The target is the pentacotripeptide-repeat region of a PRORP domain-containing protein from Selaginella moellendorffii.

Target sequence: MNLGGVLADEITFTGVLTACNHLGLLAECWEFVLSMSADYHLAPAMEHYCSVVDILGRSGQLKNAEEIIRQEEEEQGSSSGAAAWRALLAASKMQKDGARAIRSARSVIRLDGGKSLPFIVSVGL

Starting nanobody, numbered sequentially along the chain: DVQLVESGGGLVQPGGSLRLSCAASESISRHEFMAWYRQGPGEQRELVAVINSKFPPMYADSVKGRFTISRDNAKNMVYLLMSNLRPEDTAVYYCNRSRSQPWGQGTQVTVSS

The two are predicted to dock like this:
Amino acid sequence: MNLGGVLADEITFTGVLTACNHLGLLAECWEFVLSMSADYHLAPAMEHYCSVVDILGRSGQLKNAEEIIRQEEEEQGSSSGAAAWRALLAASKMQKDGARAIRSARSVIRLDGGKSLPFIVSVGL
Amino acid sequence: DVQLVESGGGLVQPGGSLRLSCAASESISRHEFMAWYRQGPGEQRELVAVINSKFPPMYADSVKGRFTISRDNAKNMVYLLMSNLRPEDTAVYYCNRSRSQPWGQGTQVTVSS
Repeated sequence: MNLGGVLADEITFTGVLTACNHLGLLAECWEFVLSMSADYHLAPAMEHYCSVVDILGRSGQLKNAEEIIRQEEEEQGSSSGAAAWRALLAASKMQKDGARAIRSARSVIRLDGGKSLPFIVSVGL
Repeated sequence: DVQLVESGGGLVQPGGSLRLSCAASESISRHEFMAWYRQGPGEQRELVAVINSKFPPMYADSVKGRFTISRDNAKNMVYLLMSNLRPEDTAVYYCNRSRSQPWGQGTQVTVSS
């Protein structure tokens, strides 16, 4: 089913946003977020913003990415927040933003109970 | 159905500034996102900026650092402050909630070349 009907749901939008992320299409990701809200009356959640955070991080917009994660965490709390912080951690290391990498790593550990610690150690934090 | 009316466009020289306004027919505080789009001659409408009350604004790379989106929920207004304008910014500017929602007439911005 395409995105034009009532059958479009959070899983459908998650799939489309993941595809946009793989292609690096920031504007298209935002177009889908806008559509979720205005056209389908679905409130985007952290998992939908993960793709946006990843694209912003890869493009060097680390402050904007972090602000999205923090703001959404405050409103919803999220079991999916660790994925967004992992994306920011990877991007922060790539961009050599050590302070942000440390903050991201602490948030990942806080949210997933330390499951990501081997990954964090392996990337040199 | 929200009605949106764009205004504030005009003719300006390169390096100049304009402030576009978008007046909404109902309270914009109920709409999580508001956006500005633009359409240059012979081009498709492109997303320029996105704002809501919860997240940092998004800007297209071509306008980042020069444009500022803002909103005033009490006045039901969305604004686009454009500075250091270039001929490439010449377009009809539209505000909307998403690409699939009804479009207003837009407001023409022309930057002399």

All structures and effects on binding here are computed, not measured, and reflect how a structure prediction model judges the interface.

## Variant 1: K54L and R99P

Do K54L and R99P weaken or strengthen binding compared with the starting design, our reference? They are predicted to weaken it greatly.

In the reference, the binder's K54 in CDR2 forms a salt bridge with target E75, and its R99 in CDR3 forms another with target E31. With both positive charges gone, the model cannot place the binder confidently. Either loss could matter, and proline may also distort CDR3.

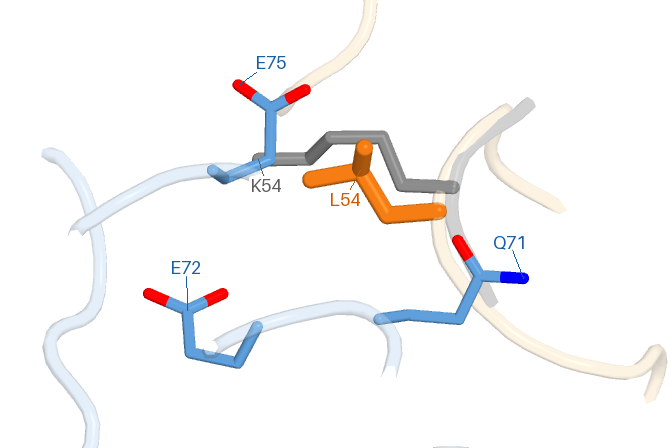
K54L beside target Q71, E72 and E75, with the old side chain gray, the new one orange and target residues blue. Only one of the repeated predictions is pictured each time, with dashes for its possible hydrogen bonds; only those that persist from model to model count as bonds in the text.

## Variant 2: F33S

Does the F33S variant show enhanced affinity over the reference? No, its predicted affinity is diminished.

The binder's F33 in CDR1 rests against target V33, L34 and S37, a largely hydrophobic stretch of helix. The serine variant has no reliable docking position. A small polar side chain probably cannot cover the surface that the ring buries.

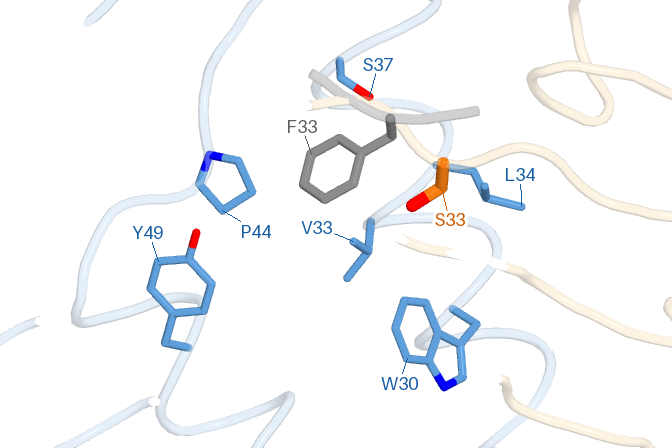
F33S with target W30, V33, L34, S37, P44 and Y49.

## Variant 3: S98G and Q101S

Are S98G and Q101S likely to make the binder stickier toward the target? No, it is predicted to be far less sticky.

Both original CDR3 residues hydrogen-bond to target D39, and S98 also lies against target L34. The variant's placement is uncertain. Glycine removes a hydroxyl and serine has less reach than glutamine, so the pair may lose its hold on D39.

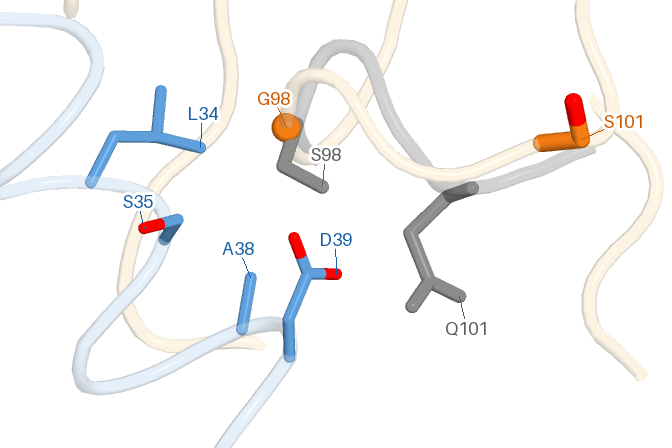
S98G and Q101S near target L34, S35, A38 and D39.

## Variant 4: R97W

Does R97W leave binding better or worse than in the reference? Much worse, according to the prediction.

The binder's R97 in CDR3 only grazes target L34 and A38, yet with tryptophan no convincing complex emerges. Such light contacts do not explain the size of the drop. The rigid ring may crowd the interface or reshape the loop.

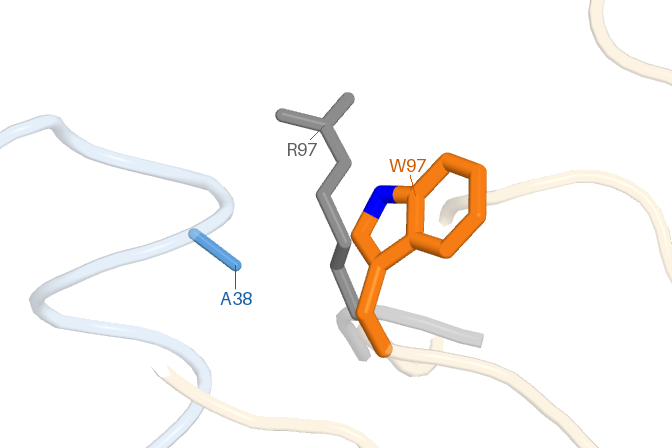
R97W beside target A38.

## Variant 5: S53R and Y59F

Would you expect S53R and Y59F to help this binder engage the target? Yes, they are predicted to help, and both are carried into a new reference.

Both lie in CDR2. S53 brushes target Q71, whereas R53 makes no lasting contact, and neither Y59 nor F59 touches the target consistently. The contacts leave the gain unexplained, and neither mutation can take the credit alone.

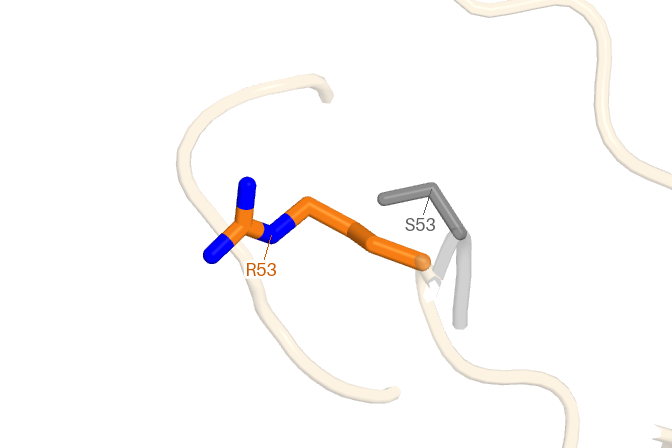
S53R, with no target residue close enough to be drawn.

## Variant 6: P57S and R99T

Do P57S and R99T weaken or strengthen binding to the target? They sharply weaken the modelled binding.

The binder's P57 in CDR2 makes only glancing contact with target N64, while its R99 pairs with target E31. The variant cannot be docked with confidence. Threonine's inability to form that salt bridge is a plausible cause, though losing proline could also loosen CDR2.

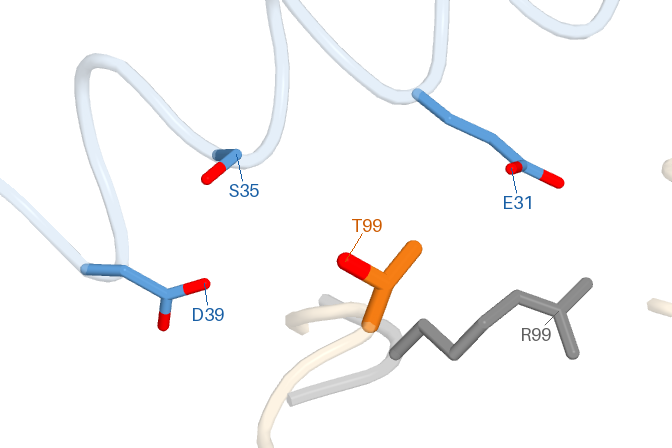
R99T near target E31, S35 and D39.

## Variant 7: S98R and R99K

Does the variant with S98R and R99K show enhanced affinity over the reference? No, its computed affinity is greatly diminished.

The binder's S98 hydrogen-bonds to target D39, and its R99 bridges to target E31. Lysine preserves the charge at 99, yet the model finds no dependable binding mode. Arginine may be too large for position 98, or lysine may not reproduce the geometry of the bridge.

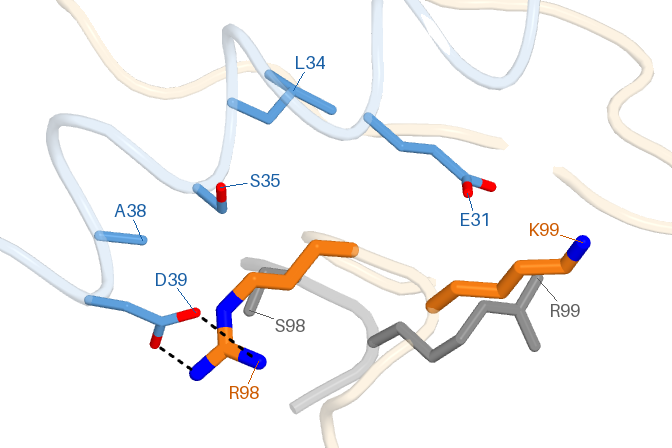
S98R and R99K with target E31, L34, S35, A38 and D39.

## Variant 8: V50K

Is V50K likely to make the binder stickier toward the target? No, it is expected to be much less sticky.

The binder's V50 in CDR2 nestles against target W30 and L34. With lysine there, the bound arrangement becomes uncertain. Burying a long, charged side chain against two hydrophobic residues is probably costly.

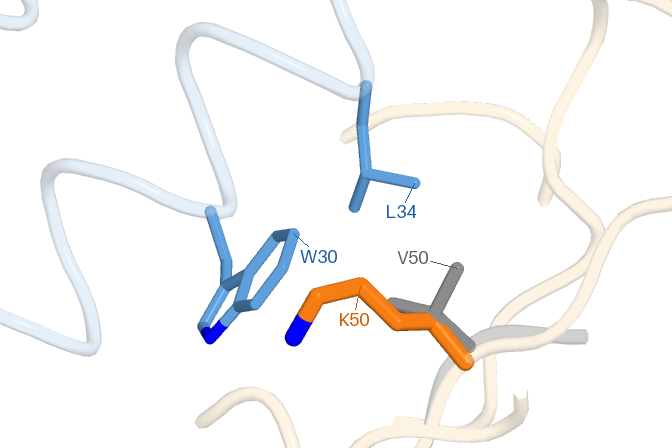
V50K beside target W30 and L34.

## Variant 9: R97I and S100D

Do R97I and S100D leave binding better or worse than in the reference? Predicted binding is far worse.

In CDR3, R97 lightly touches target L34 and A38, and S100 skims target D39. The variant has no trustworthy placement. An aspartate at 100 could repel D39, especially with the positive charge at 97 gone, but the two effects cannot be separated.

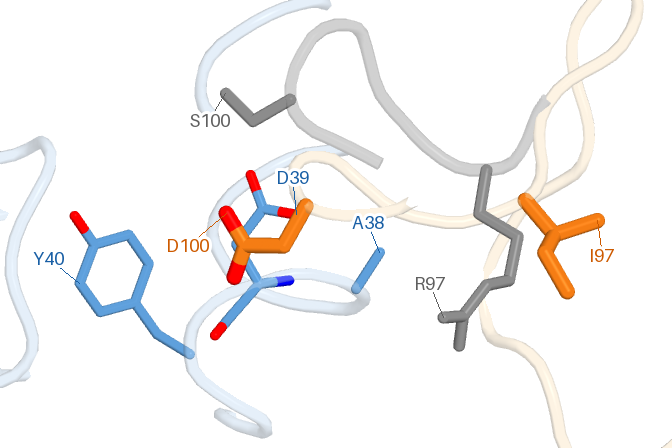
R97I and S100D laid onto the reference pose, with target A38, D39 and Y40.

## Variant 10: F55L and R99F

Would you expect F55L and R99F to help the binder engage the target? No, they are predicted to hinder engagement severely.

The binder's F55 in CDR2 sits against target Y49, I68 and Q71. Leucine keeps that position hydrophobic, whereas phenylalanine at 99 cannot form the salt bridge to target E31. The model settles on no clear complex. The earlier variants at 99 make the missing charge a suspect, without clearing F55L.

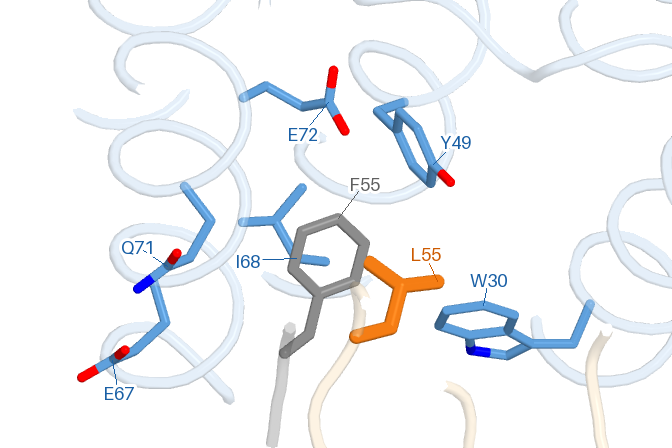
F55L laid onto the reference pose, with target W30, Y49, E67, I68, Q71 and E72.

## Variant 11: A35M and S100T

Do A35M and S100T weaken or strengthen binding? In the prediction, they weaken it by a wide margin.

The binder's A35 in CDR1 just reaches target L34, and its S100 just reaches target D39. Both replacements are larger, and the variant's position on the target is unresolved. These faint contacts explain little, although either site may lack room for extra bulk.

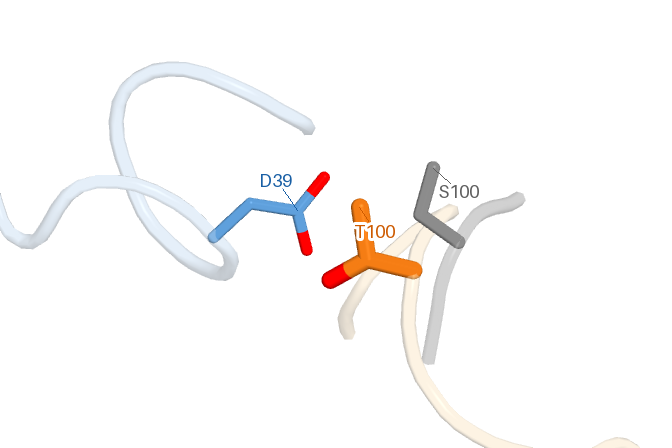
S100T laid onto the reference pose, beside target D39.

## Variant 12: E32D and F55I

Does the variant with E32D and F55I show enhanced affinity? No, predicted affinity is comparable, and the reference stays as it is.

In CDR1, E32 grazes target S37 and Y49, while the shorter D32 grazes only S37. In CDR2, I55 keeps the contacts with target Y49 and I68 and trades Q71 for W30. The binder's F33 also gains target P44. Position 55 appears not to need an aromatic ring.

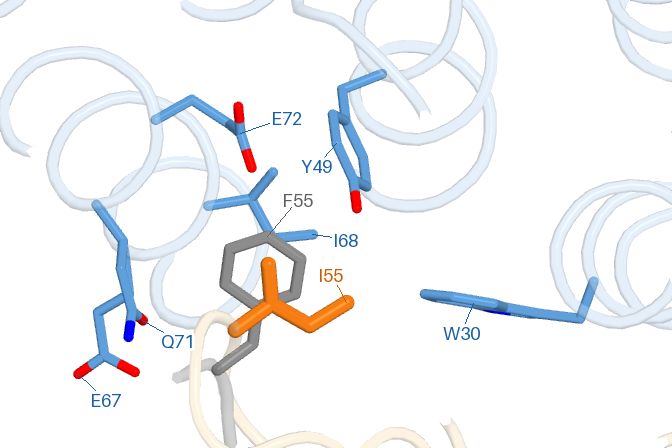
F55I with target W30, Y49, E67, I68, Q71 and E72.

## Variant 13: K54P and S98A

Are K54P and S98A likely to make the binder stickier? No, it is modelled as far less sticky.

In this reference, the binder's K54 forms salt bridges with target E72 and E75, and its S98 hydrogen-bonds to target D39. The mutations remove the charge and the hydroxyl, and no reliable complex is found. Polar anchors in two loops may be lost at once.

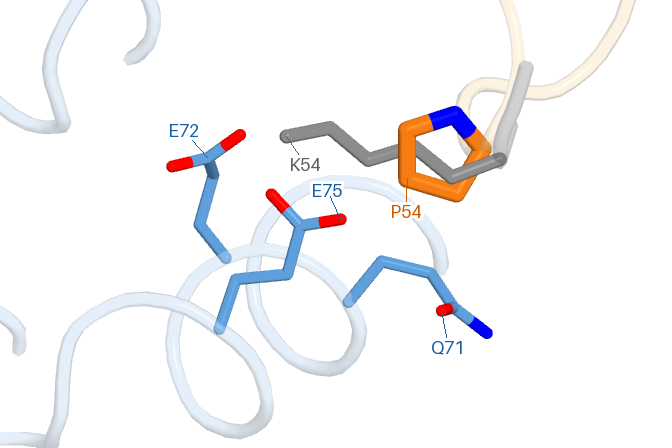
K54P laid onto the reference pose, with target Q71, E72 and E75.

## Variant 14: N52R and F55M

Do N52R and F55M leave binding better or worse than in the reference? Predicted binding is better, and this variant becomes the reference.

In CDR2, N52 has no steady partner, but R52 forms a salt bridge with target E72. M55 keeps target Y49 and exchanges I68 and Q71 for E72. Nearby, the binder's P56 gains target I68, while its K54 loses both salt bridges. Arginine's reach toward the acidic helix plausibly helps, though methionine may contribute too.

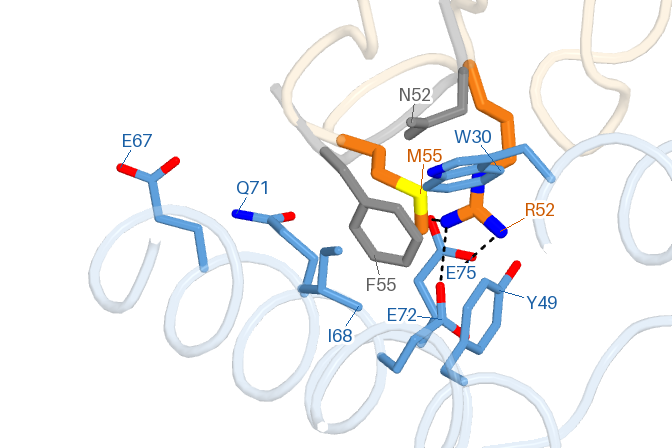
N52R and F55M with target W30, Y49, E67, I68, Q71, E72 and E75.

## Variant 15: R99E and Q101Y

Would you expect R99E and Q101Y to help the binder engage the target? No, they are expected to hinder it greatly.

The binder's E99 still touches target E31 and makes a backbone hydrogen bond to it, but two negative charges now sit where the salt bridge was. Its Y101 retains a hydrogen bond to the backbone of target A38 and rests against that residue, but loses the bond to target D39. Repulsion and the missing bond could both contribute.

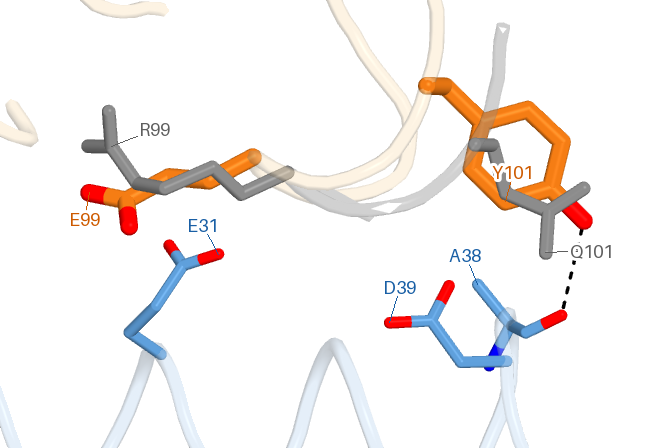
R99E and Q101Y near target E31, A38 and D39.

## Variant 16: F33M

Does F33M weaken or strengthen binding to the target? It weakens the computed binding.

The binder's F33 now spans target W30, V33, L34, S37 and Y49, whereas methionine holds only V33 and L34. The binder's A35 picks up target L34, and its R52 picks up target W30 and Y49, without making up the difference. Together with F33S, this suggests that the ring's broad shape matters as well as its hydrophobicity.

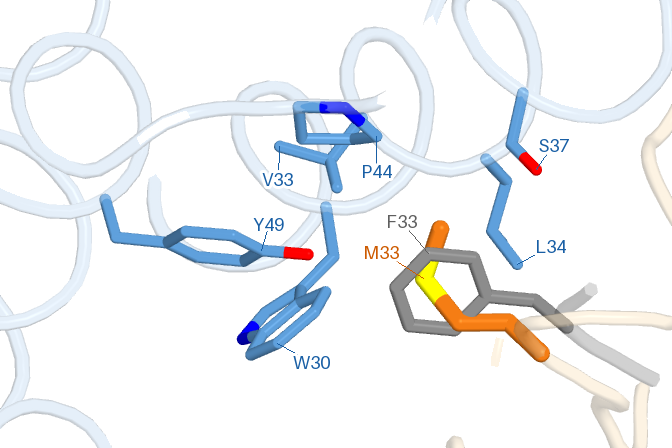
F33M with target W30, V33, L34, S37, P44 and Y49.

## Variant 17: H31F and R52N

Does the variant with H31F and R52N show enhanced affinity over the reference? No, predicted affinity is diminished.

The binder's H31 in CDR1 hydrogen-bonds to target E75, and its R52 pairs with target E72. Neither replacement keeps a stable contact. New packing of binder F33 and R97 against target P44 and A38, respectively, apparently cannot offset losing these links to the glutamates.

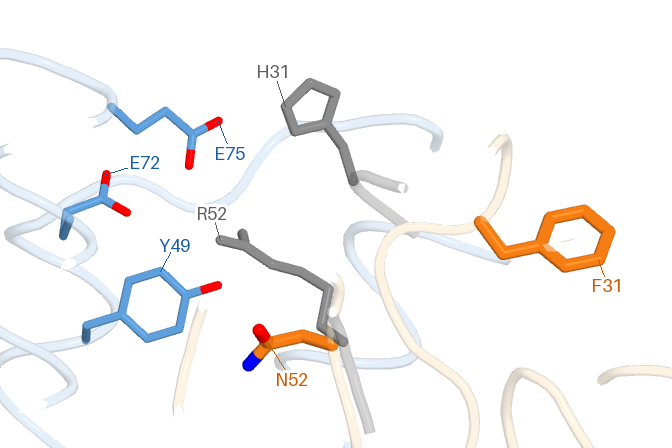
H31F and R52N near target Y49, E72 and E75.

## Variant 18: P56V

Is P56V likely to make the binder stickier toward the target? Yes, it is predicted to be stickier, and the mutation joins the reference.

In CDR2, valine keeps proline's contacts with target E67 and I68 and adds N64. The binder's R52 gains target I68 and its F33 gains target P44, although its L47 leaves target E31 and its E32 comes near the like-charged target E72. The branched side chain, or a backbone freed from proline, may seat the loop better against the helix.

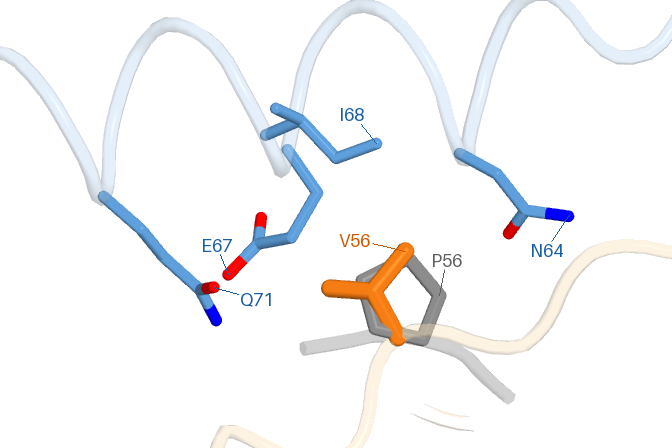
P56V with target N64, E67, I68 and Q71.

## Variant 19: E32Y and P57S

Do E32Y and P57S leave binding better or worse than in the reference? Modelled binding is worse.

Tyrosine at binder position 32 removes the negative charge near target E72 but makes only faint contacts. The binder's S57 lies against target W30 and I68, giving up proline's packing and backbone hydrogen bond with target N64. Its K54 also loses hold of target Q71 and E75, so a shift in CDR2 may outweigh any relief from repulsion.

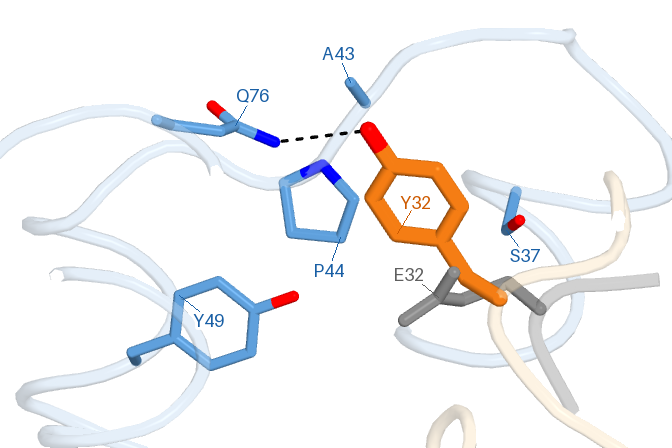
E32Y with target S37, A43, P44, Y49 and Q76.

## What this target wants from a binder

The best design is variant 18, which carries N52R, S53R, F55M, P56V and Y59F, all in CDR2. It is predicted to bind far better than the starting nanobody, with a confidently modelled interface.

Final sequence: DVQLVESGGGLVQPGGSLRLSCAASESISRHEFMAWYRQGPGEQRELVAVIRRKMVPMFADSVKGRFTISRDNAKNMVYLLMSNLRPEDTAVYYCNRSRSQPWGQGTQVTVSS

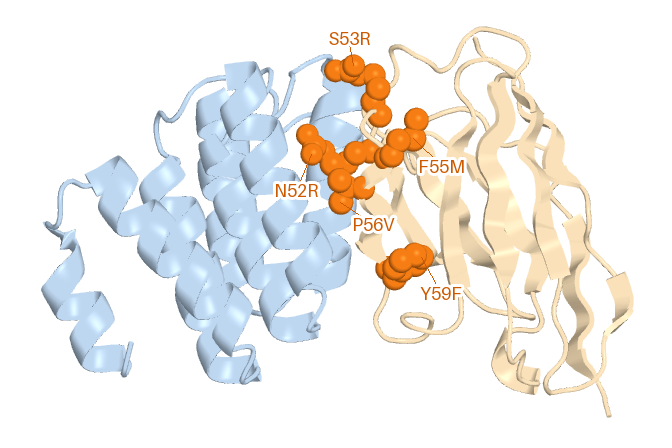
The whole final complex, with the target pale blue, the binder pale orange and side chains that differ from the start as orange spheres.

The predictions favor hydrophobic cover for target W30, V33 and L34, supplied by binder F33, L47, V50 and M58. Phenylalanine at 33 fares better than serine or methionine, and valine at 50 much better than lysine.

They also favor polar partners for the target's acidic residues. Binder Y37 and R99 meet target E31, binder S98 and Q101 meet target D39, and binder R52 and K54 meet target E72 and E75. Every variant altering 98 or 99 is predicted to bind far worse, although none isolates either position.

CDR2 offers the most room for change. Valine at 56, against target N64, E67 and I68, is the only gain traced to a single mutation. Position 55 accepts isoleucine or methionine in the pairs tried, and R53 with F59 helps for reasons the contacts do not reveal.

The predictions argue against shrinking binder F33, burying a charge at 50, putting tryptophan at 97, or placing acidic side chains opposite target E31 and D39. They favor keeping CDR3 as it is while refining how CDR2 fits the target.